# Side-chain replacements in a nanobody against an Abiotrophia redoxin

The nanobody covers a patch of an Abiotrophia redoxin family protein where a helix ending in lysine, glutamine and leucine runs into a glycine- and valine-containing loop. A strand and other loops border the patch.

Target sequence: MSHFTRKFWQVLGLVSLSSGCLAACQPHQEASNANKTASATQTNTSSQKQEAGQSLSGTFQDIHGKTYKLEDLRGKKVYIKFWASWCSICLAGLKDVDALADESNQGNDVVVLSMVAPEIRNEKPLADFTKWFSGLDYTHLPVLVDQSGDFMKQLGVVAYPTSAFINSKGELVKVQLGHMDRQSVLDQLASMD

Starting nanobody: QVQLVESGGGLVQAGGTLKLSCAASGSTSDIAMMAWYRQAPGKQRELVASITILGFTNYADSVKGRFTISKDNAENTLYLRMNSLKPEDTAVYYCKAYDFTRDYPEEYWGQGTQVTVSS

This is the structural model for those sequences.
């Protein structure tokens, strides 16, 4: 009887190193519990496939149950930060992203979002994540849930933090692995349609 | 649980073209990104190009405009078309795959294929 054991890997080596960027967090090397299937039923949240060369689509809930459809964001540029609660580099940058969300999400042509994947890559279960996040007092940043992990997988989010930039037509323009400072985010948003 | 096998390396004159292939087998449905790396003698292994499931690509500055990464999802095969080759492109070229699982991502490497560009 052979028991197949997963290797534990640091994620840092999975990131492009073209400019010496090093601000990617890795999950711990501990095996997590089995899949939890007790999530709230959302018919469109976990199964949406992206098509190469097409506008991104999908319906997500944030940690508070508010629904976001990517299709409804056409006409606006979208920034999404992918992160995890155990990622110290991510946490160090949350204040700036929350401030960007405050500045942008009130009728501007830019939408600032973030996304987490509960129970994936050592992330907390959704209820525990929500309780933990409420203690941080970041009230402007939407925290969307990639419940299946499929959206992150399709965008190539192999490390945290990762930034994705979506133009006003809903097309993915850039995926940057590693930390991006506020000015770099603003410059990228300014340069795209 | 993913195996990667490179092919298509060889000797070529400067200014020439090569096409590398990397066949992926095993548990390929969890692969989130694939890449080509290279290692010249006495140098560190460096990223050449990467591609995601959605076809989003990234290139090292030294190869941008000359090399093209692509993937055939039906055949689980990664390609690198290398045009306008230079002697400094001489290296062992490695295929890499990153999986995406519920636990931890794993990295998979091929054994490499030699590319030699003569002047």
């Amino acid at each position: 009887m052979s028991h197949f054991t997963r290797k534990f890997w640091q994620v840092l080596g999975l990131v492009s190193l073209s400019s010496g960027c090093l601000a990617a967090c890795q999950p711990h090397q501990e095996a997590s519990n089995a899949n939890k299937t007790a999530s709230a039923t959302q018919t469109n949240t976990s199964s949406q496939k992206q098509e190469a060369g097409q506008s991104l689509s999908g319906t997500f809930q944030d940690i508070h149950g508010k629904t976001y459809k990517l299709e409804d964001l056409r006409g606006k540029k979208v920034y999404i930060k992918f992160w995890a609660s155990w990622c110290s580099i991510c946490l160090a940058g949350l204040k700036d992203v929350d401030a960007l969300a405050d500045e942008s999400n009130q009728g501007n042509d830019v939408v600032v979002l973030s996304m987490v994947a509960p129970e994936i890559r050592n992330e907390k279960p959704l209820a525990d994540f929500t309780k933990w996040f409420s203690g941080l007092d970041y009230t402007h940043l939407p925290v969307l849930v990639d419940q299946s992990g499929d959206f992150m997988k399709q965008l190539g989010v192999v490390a945290y933090p990762t930034s994705a930039f979506i133009n006003s037509k809903g097309e993915l323009v850039k995926v940057q692995l590693g930390h991006m400072d506020r000015q770099s985010v603003l410059d990228q948003l300014a340069s795209m349609d | 649980q993913v195996q990667l096998v490179e092919s298509g390396g060889g000797l070529v004159q400067a200014g020439g073209t090569l096409k590398l292939s990397c066949a992926a087998s095993g548990s390929t449905s969890d692969i989130a990104m694939m890449a080509w790396y290279r290692q010249a003698p006495g140098k560190q292994r460096e990223l050449v190009a990467s591609i995601t499931i959605l076809g989003f690509t990234n290139y090292a500055d030294s190869v941008k405009g000359r090399f093209t990464i692509s993937k055939d999802n039906a055949e689980n095969t990664l390609y690198l078309r290398m045009n306008s080759l230079k002697p400094e492109d001489t290296a062992v070229y490695y295929c890499k795959a990153y999986d995406f699982t519920r636990d931890y991502p794993e990295e998979y490497w091929g054994q490499g294929t030699q590319v030699t560009v003569s002047s």

All structures and changes in binding come from computation, not experiment. Numbering is sequential along each chain and follows no antibody scheme. Replaced residues belong to the binder, and their contact partners to the target. Each round is compared with the parent sequence, the best design up to that point.

## Round 1: L54→I

L54 in CDR2 rests against target Q50, E51 and Q154. Isoleucine is predicted to bind better and is carried forward. It keeps these partners and adds a backbone hydrogen bond with target A52, while binder Y98 and E107 stop packing against target L14. The β-branched side chain may favor a backbone shape suited to that bond.

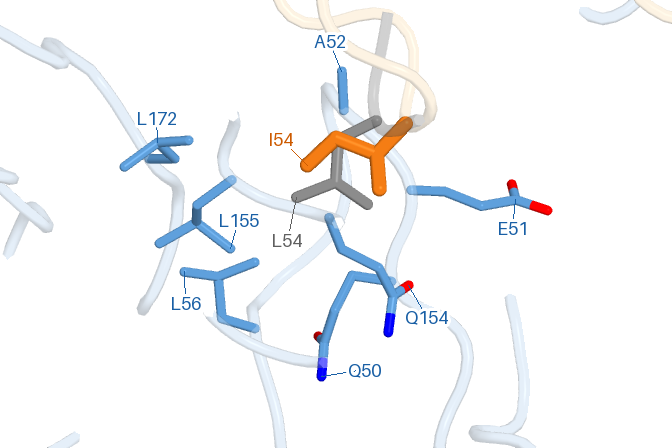
L54→I, with the old side chain gray, the new one orange, and target residues including Q50, E51, A52 and Q154 blue. Here and below, any dashes link polar atoms that lie close in one sampled model; the discussion ignores those that don't recur across predictions.

## Round 2: F56→L

F56 in CDR2 lies along target L172, V173, K174 and V175. Predicted affinity is lower with leucine, so the parent sequence stands. Leucine reaches the same residues, and the contacts leave the loss unexplained.

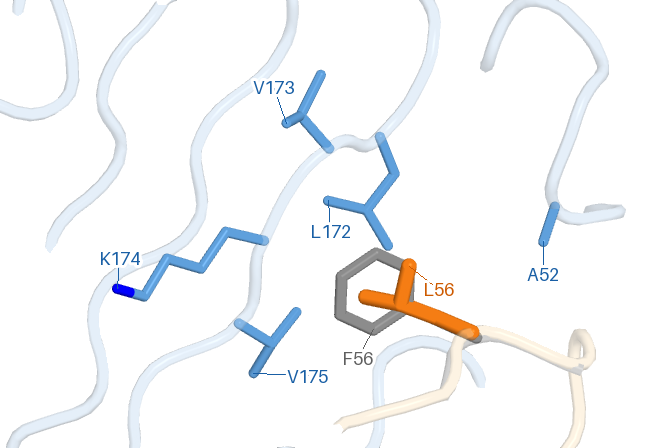
F56→L beside target L172 through V175.

## Round 3: T52→I

T52 in CDR2 touches target L155 and G156. The replacement is computed to be favorable and is retained. Isoleucine keeps both partners, and in the shifted pose binder M33 gains target G156 and L177 while binder F56 leaves V175. A nonpolar side chain probably suits this leucine and glycine surface better than a hydroxyl does.

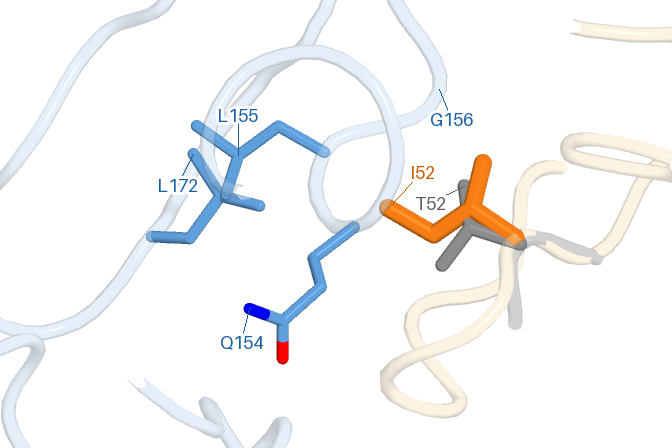
T52→I beside target L155 and G156.

## Round 4: I52→Q/E106→H

I52 covers target L155 and G156, while E106 in CDR3 only grazes H3. The pair is predicted to impair binding and is dropped. Q52 keeps only L155, H106 has no lasting partner, and binder M33 loses G156 and L177. Polarity at position 52 is a plausible cause, although neither replacement is tested alone.

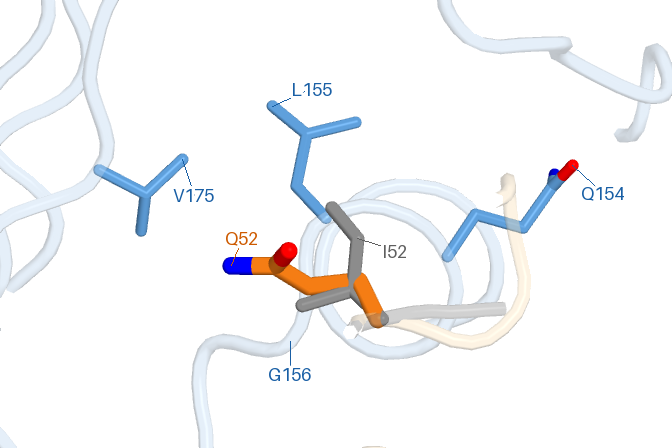
I52→Q near target Q154, L155 and G156.

## Round 5: Y59→R

Y59 in CDR2 makes a backbone hydrogen bond to target S18. Predicted affinity is essentially unchanged, and tyrosine stays. Arginine finds no stable contact and the binder adopts a different pose, suggesting that the bond matters little.

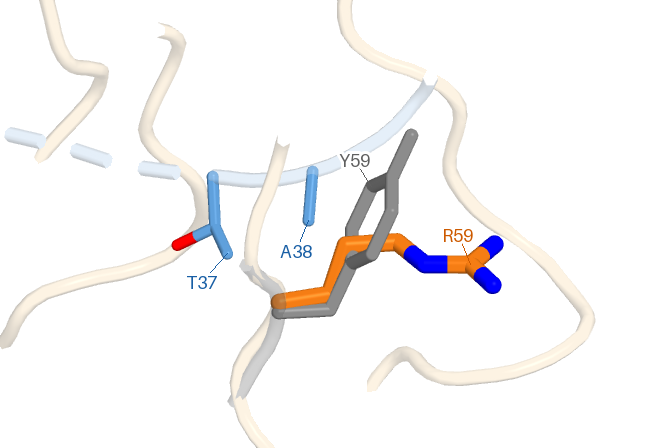
Y59→R with target T37 and A38.

## Round 6: A32→I/F100→N/R102→W

A32 in CDR1 brushes target K153, G156 and V158. In CDR3, F100 sits against R121, G149, M152 and K153, and R102 touches I120 and pairs its backbone with R121. This variant is less likely to bind, by the model, and is set aside. I32 contacts K153 and V158, N100 makes only a hydrogen bond to R121, and W102 keeps the backbone bond but loses I120. Lost aromatic packing at position 100 may contribute.

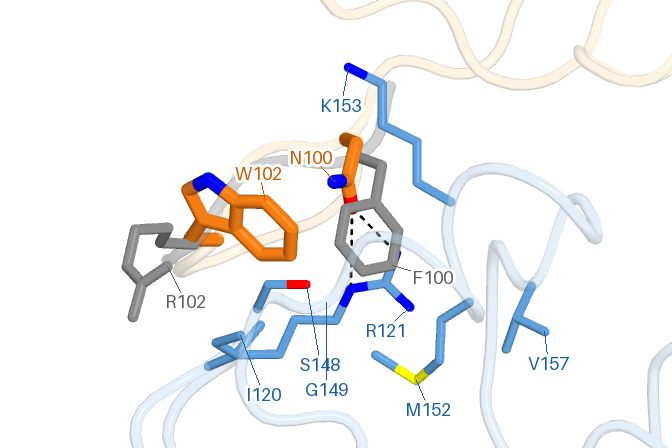
F100→N/R102→W among target I120, R121, M152 and K153.

## Round 7: M33→L/F56→L

M33 in CDR1 contacts target G156, V158 and L177, and F56 contacts L172, V173 and K174. Together the replacements are predicted to improve binding, and both enter the parent sequence. L33 keeps only V158, binder L56 adds V175, and binder I54 trades Q50 for L172. Because F56→L was unfavorable earlier, its effect may depend on binder I52 or L33, or L33 may outweigh its cost.

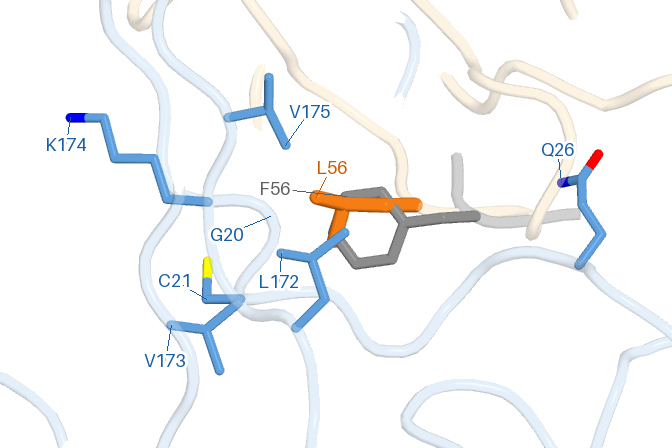
F56→L with target L172, V173, K174 and V175.

## Round 8: I54→L/G55→L/F100→Y

I54 touches target Q154 and L172, G55 skims K49, and F100 meets R121, G149, M152 and K153. The combination is computed to be unfavorable and is discarded. In a different pose, L54 meets target Q54, and L55 meets target L56, Q154, L155 and L172. Y100 lies against K153, G156 and V157, hydrogen-bonding to the G156 backbone. Added bulk in CDR2 may force this rearrangement.

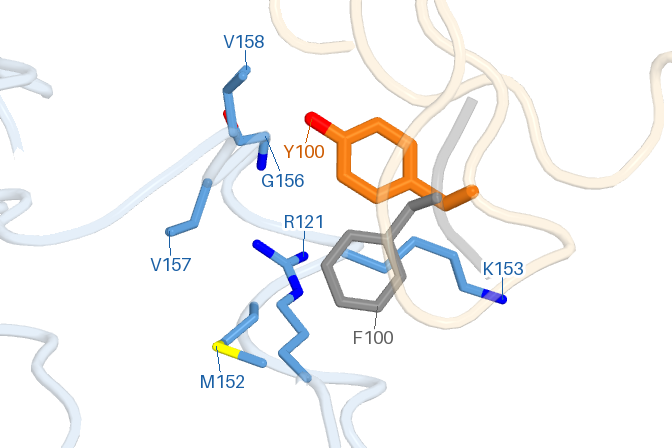
F100→Y near target K153, G156 and V157.

## Round 9: I53→R

I53 in CDR2 leans on target K153 and Q154. With arginine the nanobody is predicted to bind worse, so isoleucine remains. R53 keeps both partners but brings its positive charge close to K153, which exchanges a hydrogen bond with binder S29 for a salt bridge with binder D30. Repulsion may outweigh both that bridge and a new backbone bond between binder I54 and Q154.

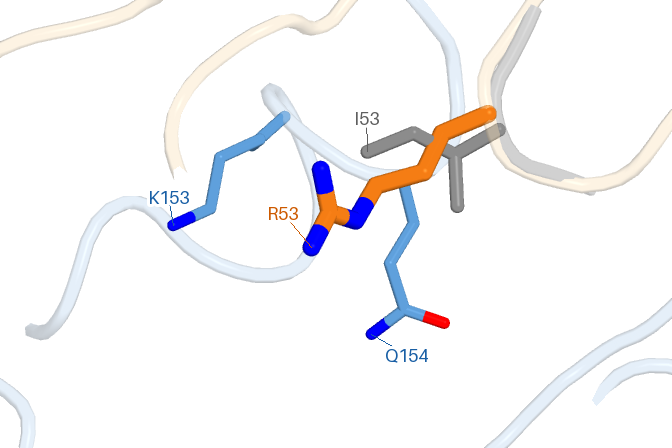
I53→R beside target K153 and Q154.

## Round 10: I54→A/G55→Y/N58→Q

Within CDR2, I54 contacts target Q154 and L172, while G55 and N58 lightly touch K49 and V15, respectively. Predicted affinity is far lower, and nothing is retained. No reliable pose emerges, so lost packing at position 54 and crowding at 55 are only conjectures.

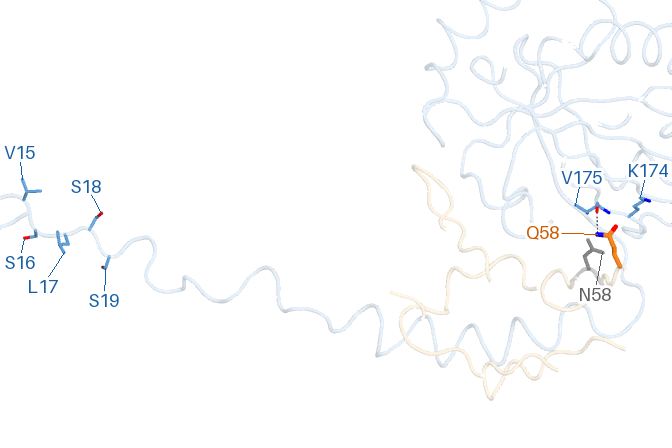
N58→Q near target V15 through S19, K174 and V175.

## Round 11: I53→R/D103→E

I53 rests on target K153 and Q154, and D103 in CDR3 just reaches R121. The pair is predicted to impair binding, leaving the parent sequence as it is. E103 remains marginal, and R53 again sits near K153. The longer acid apparently does not offset the like charges.

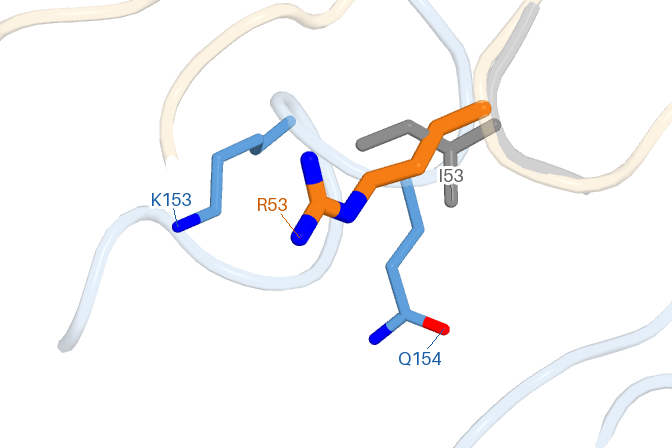
I53→R with target K153 and Q154.

## Round 12: I53→H

Histidine replaces the same isoleucine over target K153 and Q154. By the model, this variant is far less likely to bind, and it is dropped. H53 touches only Q154 and binder L33 loses V158, although the salt bridge from binder D30 to K153 forms. The rigid, polar ring probably covers the lysine's aliphatic stem poorly.

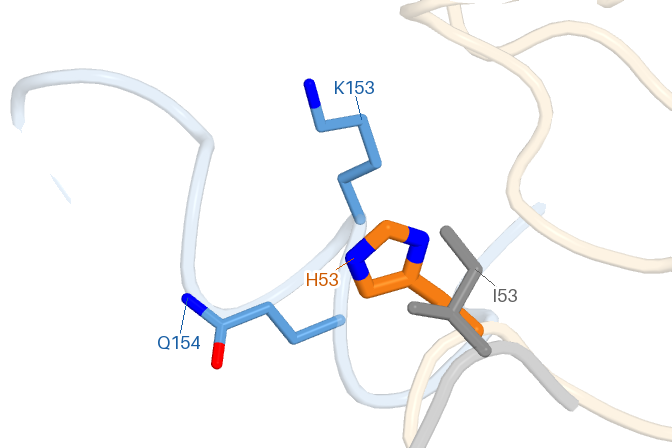
I53→H beside target K153 and Q154.

## Round 13: G55→E

G55 makes only glancing contact with target K49. Glutamate is computed to be unfavorable and is not kept. It scarcely reaches target A52, and binder L56 loses V175 as the pose shifts. The loop may need glycine's flexibility.

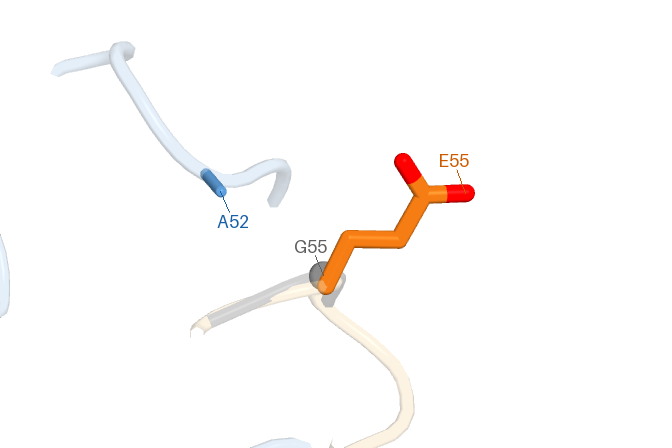
G55→E near target A52.

## Round 14: I52→W

I52 lies over target L155 and G156. The tryptophan variant is predicted to bind far worse and is rejected. It cannot be placed with confidence, perhaps because the indole is too large for this close approach to the target backbone.

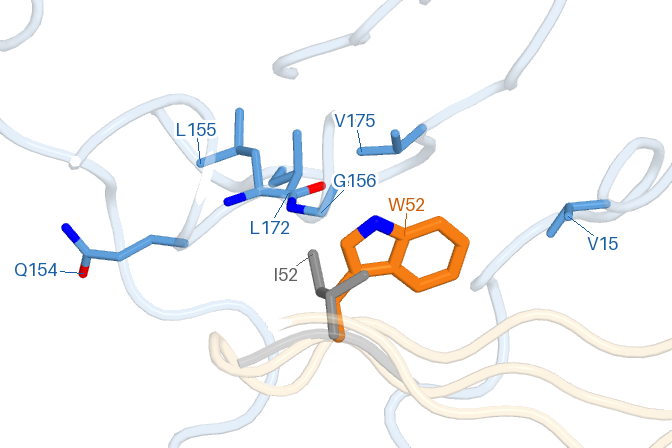
I52→W, laid onto the parent's pose, near target L155, G156 and V175.

## Round 15: I53→R/T57→A/P105→I

I53 contacts target K153 and Q154, T57 in CDR2 has no persistent partner, and P105 in CDR3 touches R121. Predicted affinity is higher, and all three replacements are carried forward. I105 spans Q26, R121 and V158, while A57 stays out of contact. R53 still lies near the charge of K153, with the D30 salt bridge and I54 backbone bond seen in round 9. Since arginine alone is unfavorable, the gain appears to require one or both of the other replacements, plausibly through broader packing at position 105.

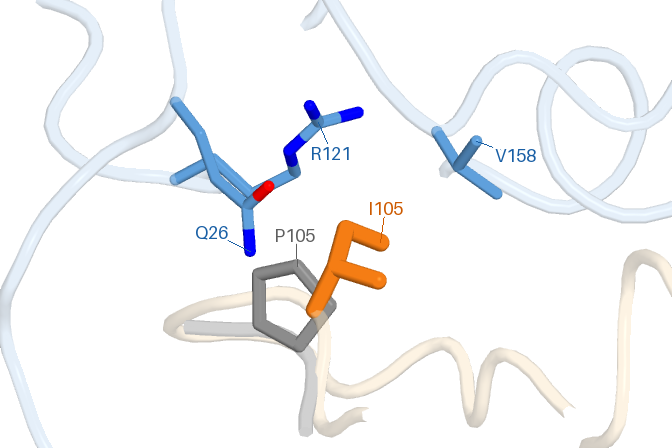
P105→I among target Q26, R121 and V158.

## Round 16: I52→F/F100→W/D103→V

I52 touches target L155 and G156, F100 touches M152 and K153, and D103 grazes Q29 and R121. The set is predicted to bind worse and is not adopted. F52 trades L155 for V175, and V103 stays peripheral. W100 leaves M152, contacts I120, G149 and K153, and hydrogen-bonds to the V157 backbone. Binder I54 stops packing against Q154, suggesting that the larger rings displace CDR2.

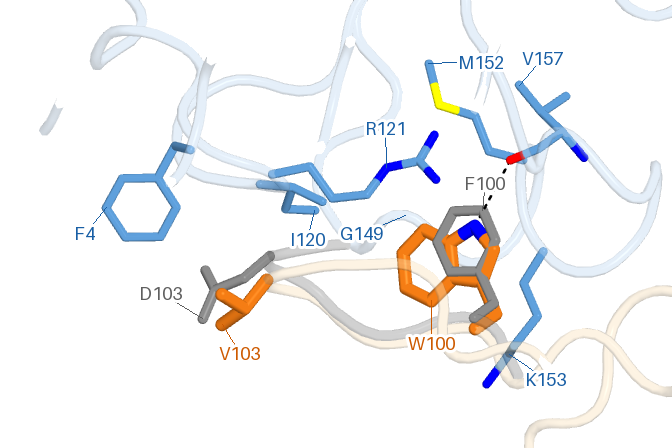
F100→W/D103→V near target I120, R121, K153 and V157.

## Round 17: R53→A/L56→I/Y98→W

R53 covers target K153 and Q154, binder L56 lies along L172, V173 and K174, and Y98 in CDR3 meets V158. These replacements are computed to be unfavorable, and the parent sequence stands. A53 hardly reaches its partners, I56 keeps only L172, and W98 still meets V158. Reduced CDR2 packing and loss of the backbone bond between binder I54 and Q154 may account for the result.

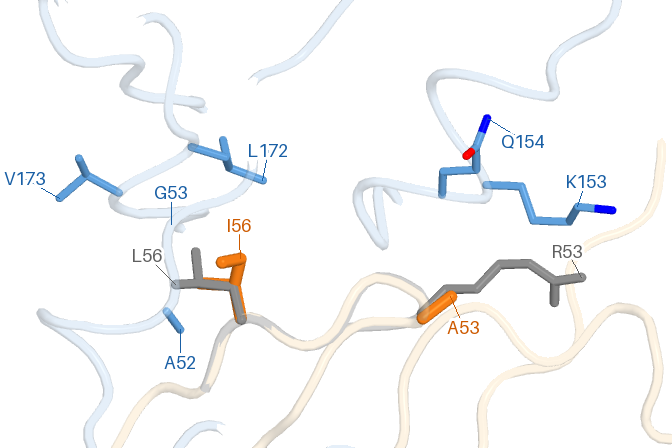
R53→A/L56→I with target K153, Q154, L172 and V173.

## M33→L/T52→I/I53→R/L54→I/F56→L/T57→A/P105→I

The best design comes from round 15. It has a confidently modelled interface and is predicted to bind far better than the starting nanobody.

Final sequence: QVQLVESGGGLVQAGGTLKLSCAASGSTSDIALMAWYRQAPGKQRELVASIIRIGLANYADSVKGRFTISKDNAENTLYLRMNSLKPEDTAVYYCKAYDFTRDYIEEYWGQGTQVTVSS

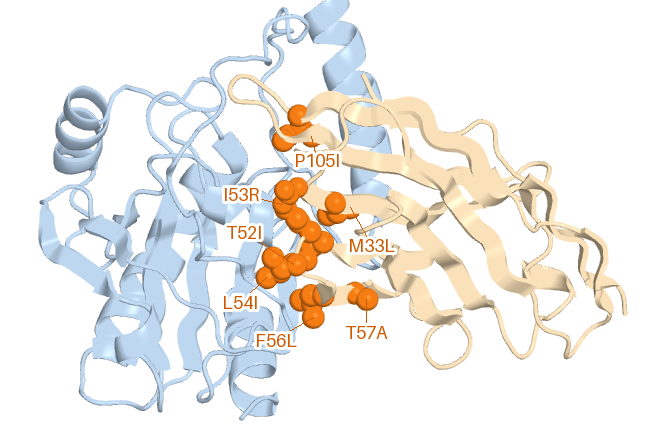
The final complex, with the target pale blue, the binder pale orange and side chains that differ from the start as orange spheres.

The predictions favor medium-sized aliphatic side chains around the target's helix end and neighboring strand. Binder I52 covers L155 and G156, and I54 packs against Q154 and L172 while forming backbone hydrogen bonds. Binder L33 and I105 on V158, and L56 along L172 to K174, are supported only in combinations.

Target K153 is central, pairing with binder D30 and lying against F100 and residue 53. Position 53 appears to need a side chain that covers this lysine: isoleucine serves, and arginine is favored only alongside T57→A/P105→I. The predictions also favor keeping G55 and F100, although F100 is never replaced alone. They disfavor aromatic or polar residues at position 52, histidine at 53 and glutamate at 55.